Client: The target is the protein-export chaperone SecB from Pediococcus: MKNESSFKFTNPKLVSFIFLVNDMFDDDGSANNQLSISSSLSDIEETKSHKKAMVKLTLSNKDKDGEFPVNVPFAIEVSMEAKFKWRKGVYDEDTEKSLLSVNAPSLLLGYIRPIAQLITAQSGYTVNVPFVDFTQES

My starting design is a 69-residue minibinder: SDDEQYYDAIKQLIQWFIGVLEAYIQNGEDLDLPIQLLEKIANNPGFSEVFRKVAKIVLKILKAIRDSQ

Predicted starting complex, target first:
Amino acid sequence: MKNESSFKFTNPKLVSFIFLVNDMFDDDGSANNQLSISSSLSDIEETKSHKKAMVKLTLSNKDKDGEFPVNVPFAIEVSMEAKFKWRKGVYDEDTEKSLLSVNAPSLLLGYIRPIAQLITAQSGYTVNVPFVDFTQES
Amino acid sequence: SDDEQYYDAIKQLIQWFIGVLEAYIQNGEDLDLPIQLLEKIANNPGFSEVFRKVAKIVLKILKAIRDSQ
Repeated sequence: MKNESSFKFTNPKLVSFIFLVNDMFDDDGSANNQLSISSSLSDIEETKSHKKAMVKLTLSNKDKDGEFPVNVPFAIEVSMEAKFKWRKGVYDEDTEKSLLSVNAPSLLLGYIRPIAQLITAQSGYTVNVPFVDFTQES
Repeated sequence: SDDEQYYDAIKQLIQWFIGVLEAYIQNGEDLDLPIQLLEKIANNPGFSEVFRKVAKIVLKILKAIRDSQ
């Protein structure tokens, strides 16, 4: 409670939304519809009494080249971001890093997961948003 | 079947809408994110016509609630 009350966030907003049904999809059992999740963090800004940063989380089935695979039932990209704000001196530097690299993306994933389930419901294919351990940087 | 997928998708939209209202009533969560999402759905031809129509109805309801605050 008290630690959470010091780490505040704005309500997340939707900053990218792509959903396209693949009318030509032929489910022969070979399709690789792999969802990936990535996060980004802005620079930390300081005011007199507070620090703040923007965190963005993106869910998509784009491949490593940034292209949607051809033989998938749909193309999807959903990005959400929020501002995170806390008082100076409440957390040490390692805690601030953990809050922004772990807790903030985890919170955003909680918003993205039900959105992804909803918008893919018409596809007839089960969509599994992967479990992500944000403590593991690749 | 197409009919089964169709009804299931509409059911999920209604269930999601109920969850949005519960979060609003119980936790005071604002409606801006759900409204944003519904606008993206309503204007995206990748969704079926009926799904978009239901999204538009739900969108009107959420906007009326937000604007009454």

Where does it sit?

Consultant: The binder's helix 1 lies against the target's helical Leu118, Ala121 and Gln122. Helix 2 and its flanking loops cover the target's Tyr111, Ile115 and Ile119 and reach its strand residues Leu14, Phe17 and Phe19. All structures and binding effects here are model predictions, not experimental findings. Each mutant is compared with the template, meaning the best design so far.

Client: Is W16F tolerated without loss of affinity?

Consultant: No, predicted affinity drops sharply. Both rings pack from helix 1 onto the target's Leu118, but with phenylalanine, binder Ala9 and Gly46 lose their contacts near the end of that target helix. The smaller ring may seat the binder differently.

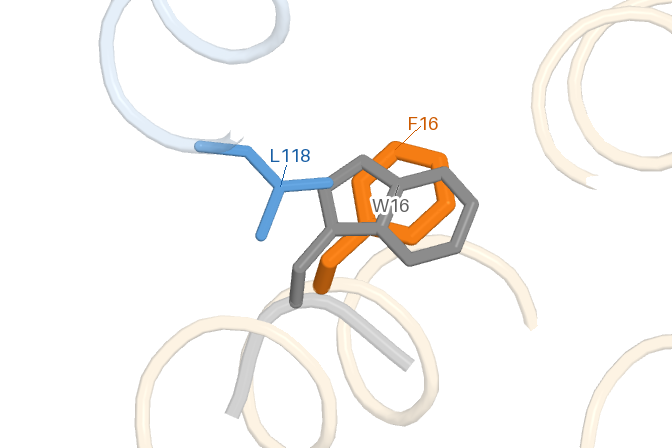
W16F beside target Leu118, with the old side chain gray, the new one orange and target residues blue. Only one of the repeated predictions is pictured each time, with dashes for its possible hydrogen bonds; only those that persist from model to model count as bonds in the text.

Client: Is K40V predicted to improve on the template?

Consultant: No, it is a step backward. Valine in helix 2 still meets the target's Phe17, as lysine does, so the contacts leave the loss unexplained. A short, branched side chain may suit this helical position less well.

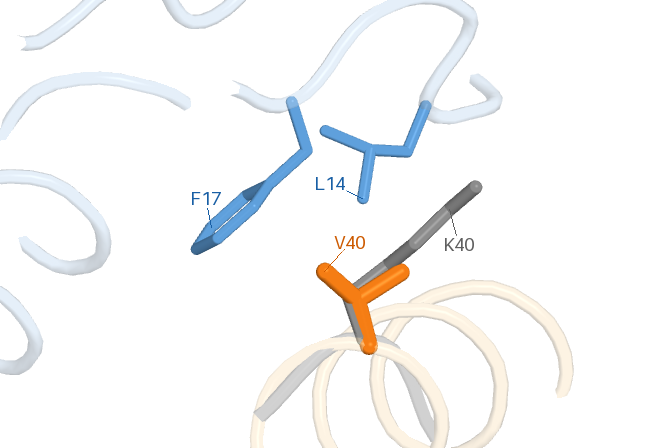
K40V with target Leu14 and Phe17.

Client: Does F51A make this a weaker binder?

Consultant: Yes, much weaker in the prediction, with no reliable placement on the target. Phe51 in helix 3 only grazes the target's Leu118 and Gln122, so its ring may matter more for supporting the binder's own fold.

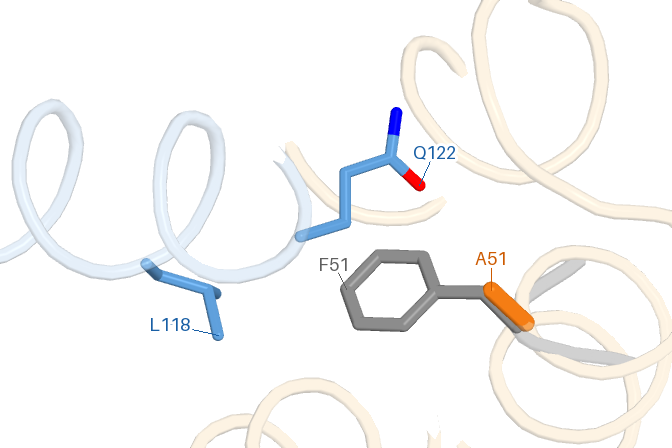
F51A overlaid on the template's pose, with target Leu118 and Gln122.

Client: Is binding preserved, improved or reduced following L37R/F47Y?

Consultant: Greatly reduced, according to the model, which finds no convincing pose. Leu37 in helix 2 normally touches the target's Phe17 and Ile115, while the loop residue Phe47 nestles among its Phe17, Phe19, Ile119 and Gln122. Burying a charge or a hydroxyl there could be costly, but either mutation might be responsible.

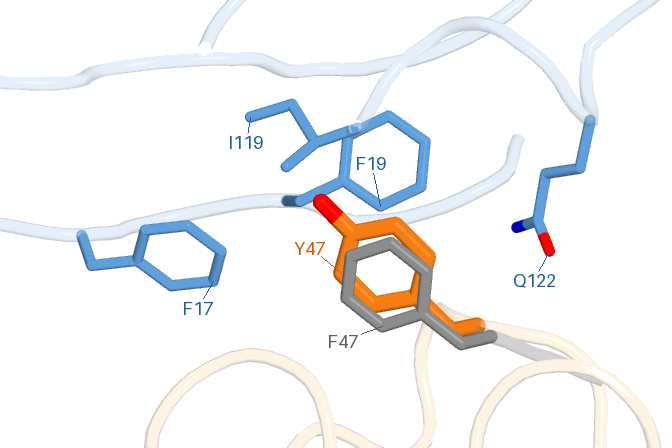
F47Y overlaid on the template's pose, with target Phe17, Phe19, Ile119 and Gln122.

Client: Can the binder take A9G/S48Q without losing affinity?

Consultant: No, the predicted loss is large. Glycine in helix 1 gives up most of Ala9's packing against the target's Ala121 and Gln122. In the loop, Gln48 keeps the backbone hydrogen bond to Gln122 and adds packing, but binder Gly46 loses its own bond to that residue. This pair cannot tell us how the blame divides.

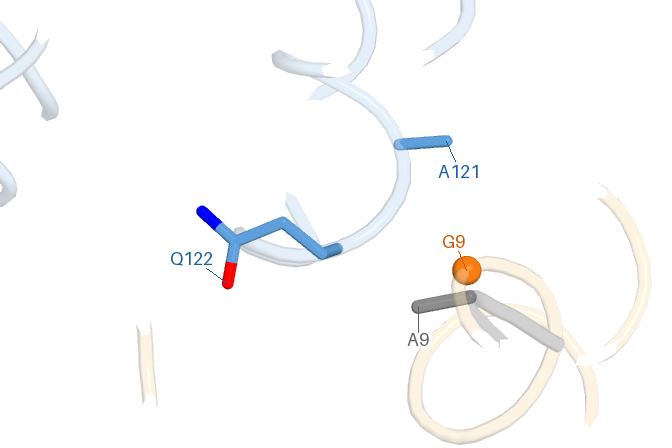
A9G with target Ala121 and Gln122.

Client: Would E29D/N44K be an improvement?

Consultant: No, it is predicted to be far worse, and its pose is uncertain. Both positions are in binder loops. Glu29 only brushes the target's Tyr111, whereas Asn44 hydrogen-bonds to the backbone of its Phe19. A long lysine probably cannot reproduce that bond, although Asp29 may also contribute.

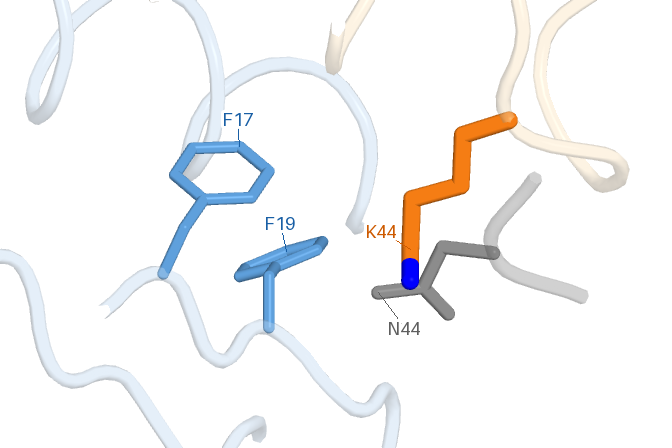
N44K with target Phe17 and Phe19.

Client: Does L33M/F47Y weaken binding?

Consultant: Yes, severely, to judge from the model, which cannot settle on a pose. Leu33 in helix 2 normally rests on the target's Met80 and Tyr111. Tyr47 now appears in both this mutant and L37R/F47Y, casting suspicion on its hydroxyl without isolating it.

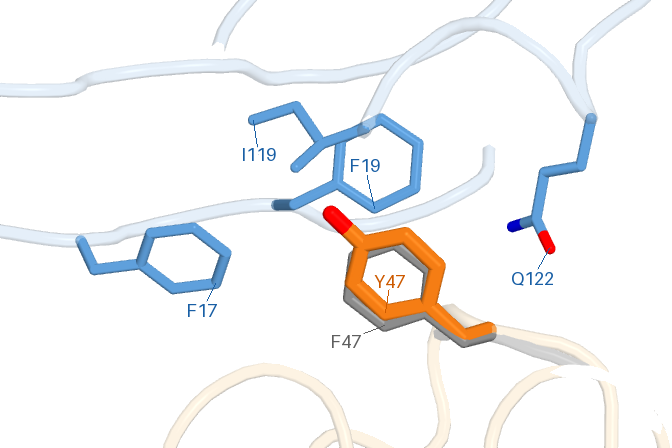
F47Y overlaid on the template's pose, with target Phe17, Phe19, Ile119 and Gln122.

Client: What happens to binding with L37W?

Consultant: It is predicted to be reduced. Tryptophan keeps the target's Ile115 and reaches its Leu14 and Met80, but leaves Phe17. Other binder residues gain contacts too, so more contact is not necessarily better. The bulky ring may fit awkwardly here.

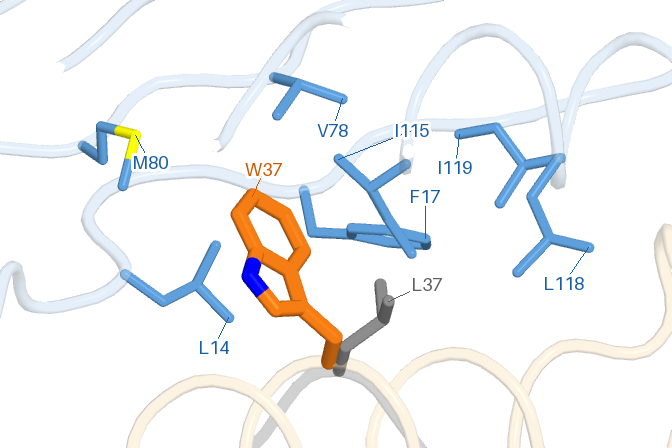
L37W with target residues including Leu14, Phe17, Met80 and Ile115.

Client: Is Q12V/K40E tolerated?

Consultant: Yes, and predicted affinity even improves, so this becomes the template. Gln12 in helix 1 hardly reaches the target's Gln117, Leu118 and Ala121, whereas valine packs against them. Glu40 retains the contact with its Phe17, and binder Ile41 now meets Leu118. Better hydrophobic packing is a plausible cause, but the charge reversal could also help.

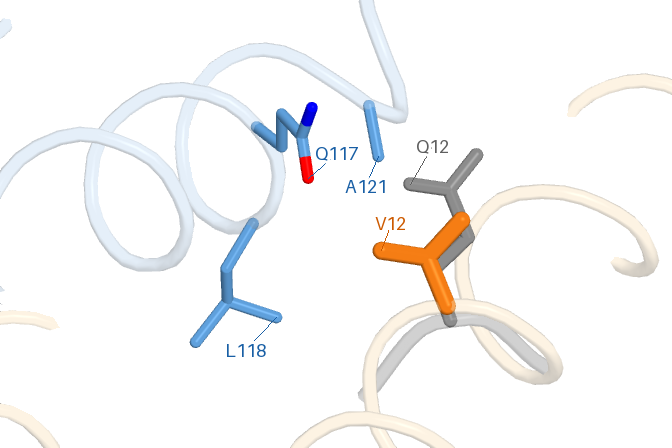
Q12V with target Gln117, Leu118 and Ala121.

Client: Does F47M improve on this new template?

Consultant: No, it is a big step backward in the prediction. Methionine touches the same target residues, Phe17, Phe19, Ile119 and Gln122, while binder Asp30 and Leu33 lose some packing farther away. A rigid ring probably fills this aromatic pocket better than a flexible chain.

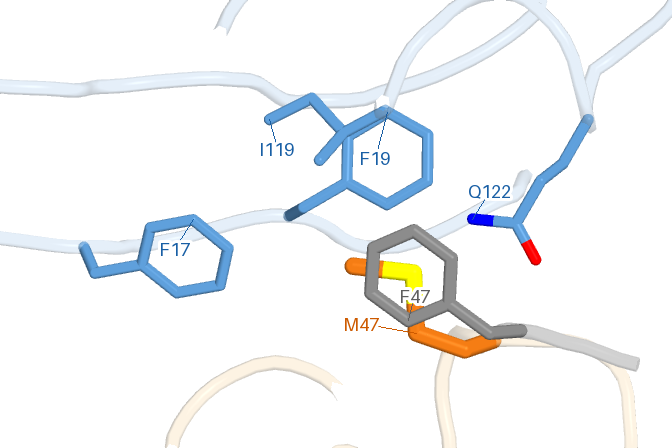
F47M with target Phe17, Phe19, Ile119 and Gln122.

Client: Does Q5K/G46A make it a weaker binder?

Consultant: No, a stronger one by prediction, and both mutations join the template. In the outgoing template, Gln5 in helix 1 hydrogen-bonds to the backbone of the target's Gln122 and Ser123, and lysine gives that up. Ala46 keeps the loop's backbone bond to Gln122 and adds a methyl against the target's Phe19, while binder Trp16 gains its Pro114. The methyl is an appealing explanation, though its effect is not separated from the lysine's.

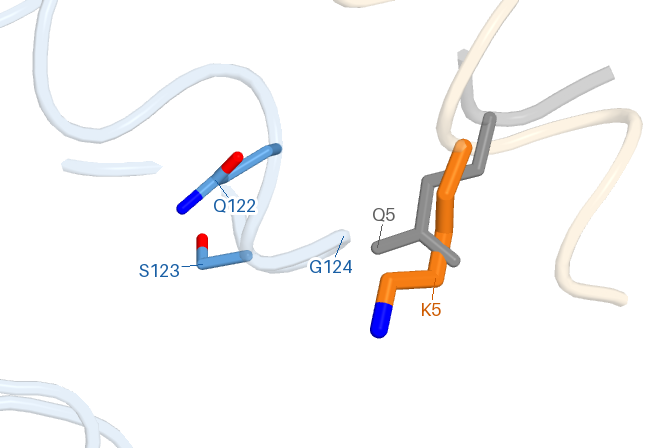
Q5K with target Gln122, Ser123 and Gly124.

Client: Is binding preserved, improved or reduced by D3R?

Consultant: Preserved, as modelled, and the template stays as it is. Neither side chain at this helix 1 position makes lasting contact with the target, which may be why reversing the charge matters little. Binder Trp16 slips off the target's Pro114 without evident cost.

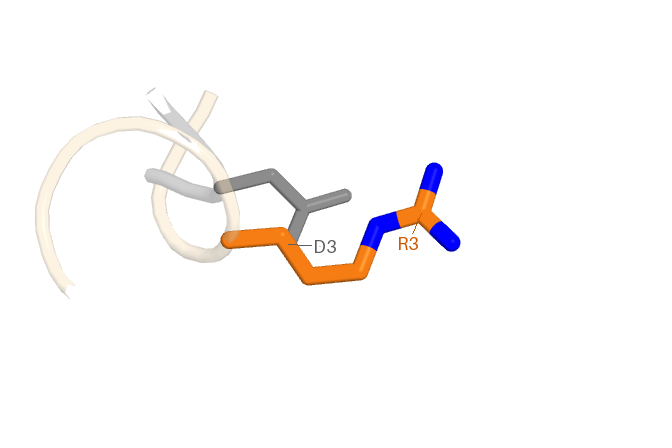
D3R, with no target residue near enough to be drawn.

Client: Is A9T/E29L tolerated without loss of affinity?

Consultant: No, expected affinity falls steeply, and no dependable pose emerges. Threonine may crowd the spot where Ala9 meets the target's Ala121 and Gln122. In this template Glu29 hydrogen-bonds to the target's Tyr111, which a leucine side chain cannot do. Either change could account for the loss.

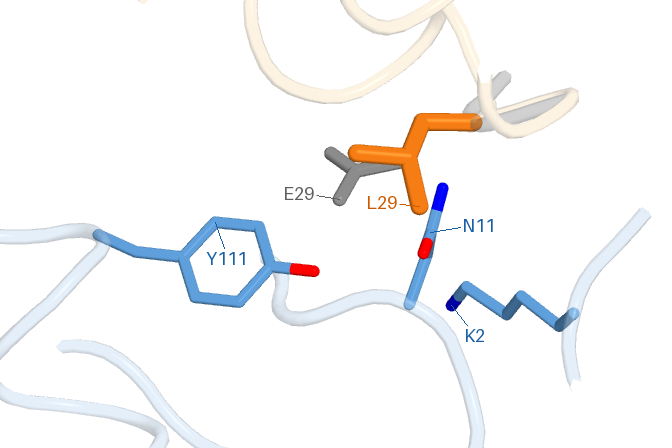
E29L overlaid on the template's pose, with target Lys2, Asn11 and Tyr111.

Client: Is L37V predicted to beat the template?

Consultant: Yes, it is an improvement and is carried forward. Valine keeps the target's Ile115 and lets go of its Phe17, so added contact is not the reason. Given the tryptophan result, a compact hydrophobic residue may let helix 2 settle more comfortably.

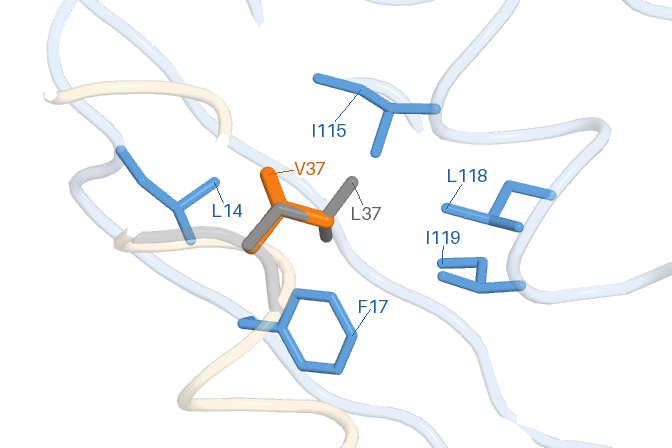
L37V with target Leu14, Phe17, Ile115, Leu118 and Ile119.

Client: Does W16F/F51M weaken binding?

Consultant: Yes, the model expects weaker binding. Both new residues still touch the target's Leu118, but position 16 loses its Pro114, and binder Ile41 loses its Ile119. That agrees with the earlier loss from W16F alone, and leaves methionine's share unclear.

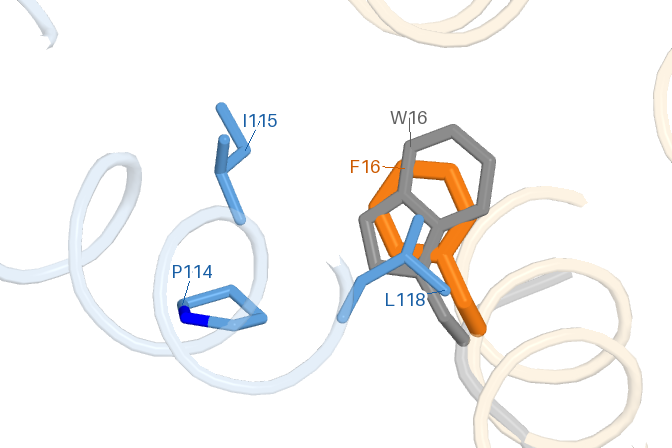
W16F with target Pro114, Ile115 and Leu118.

Client: And is binding preserved, improved or reduced with A9G alone?

Consultant: Reduced, in the prediction. Glycine makes only glancing contact with the target's Ala121 and Gln122, and a new hydrogen bond from binder Ser48 to Gln122 does not compensate. Removing the methyl probably costs both packing and helix stability.

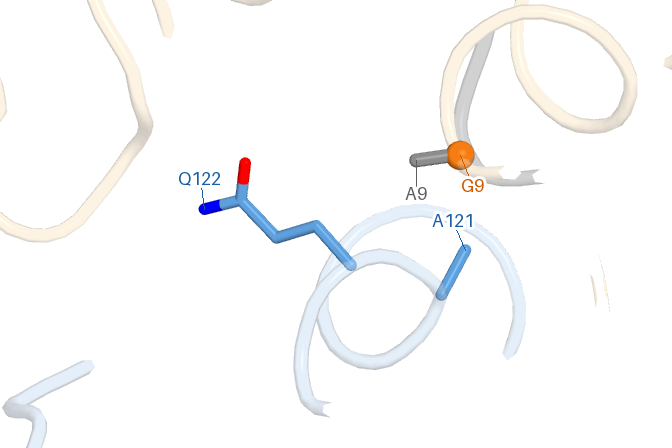
A9G with target Ala121 and Gln122.

Client: Which design is best overall?

Consultant: The one carrying Q5K/Q12V/L37V/K40E/G46A. It has a confidently modelled interface and is predicted to bind far better than the start.

Its sequence is: SDDEKYYDAIKVLIQWFIGVLEAYIQNGEDLDLPIQVLEEIANNPAFSEVFRKVAKIVLKILKAIRDSQ

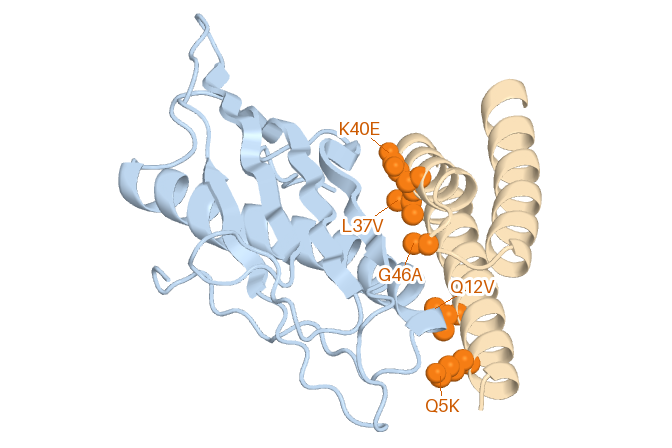
The whole final complex, with the target pale blue, the binder pale orange and side chains that differ from the start as orange spheres.

Client: So what does this target want from a binder?

Consultant: The predictions favor close hydrophobic cover of its helix and the neighboring strand. On the binder, that means Trp16 over the target's Pro114 and Leu118, with Leu13, Ile41 and Phe51 also meeting Leu118, and Phe47 in the pocket lined by Phe17, Phe19 and Ile119. Compact side chains suit the other spots: Ala9 by the target's Ala121, Val37 on its Ile115 and, on paired evidence only, Val12 on its Leu118 and Ala46 on its Phe19. Binder Leu33 covers the target's Met80 and Tyr111, and Glu40 lies against its Phe17.

The favored design also keeps polar anchors. Binder Glu29 and Asp30 hydrogen-bond to the target's Tyr111 and Asn11, binder Gln36 and Asn44 to its strand backbone, and the backbone of binder Ala46 and Ser48 to its Gln122.

The predictions argue against shrinking the aromatics at binder positions 16, 47 and 51, and against glycine at 9, tryptophan at 37 or valine at 40. Arg37, Lys44 and Tyr47 also look risky, though each appears only alongside another mutation.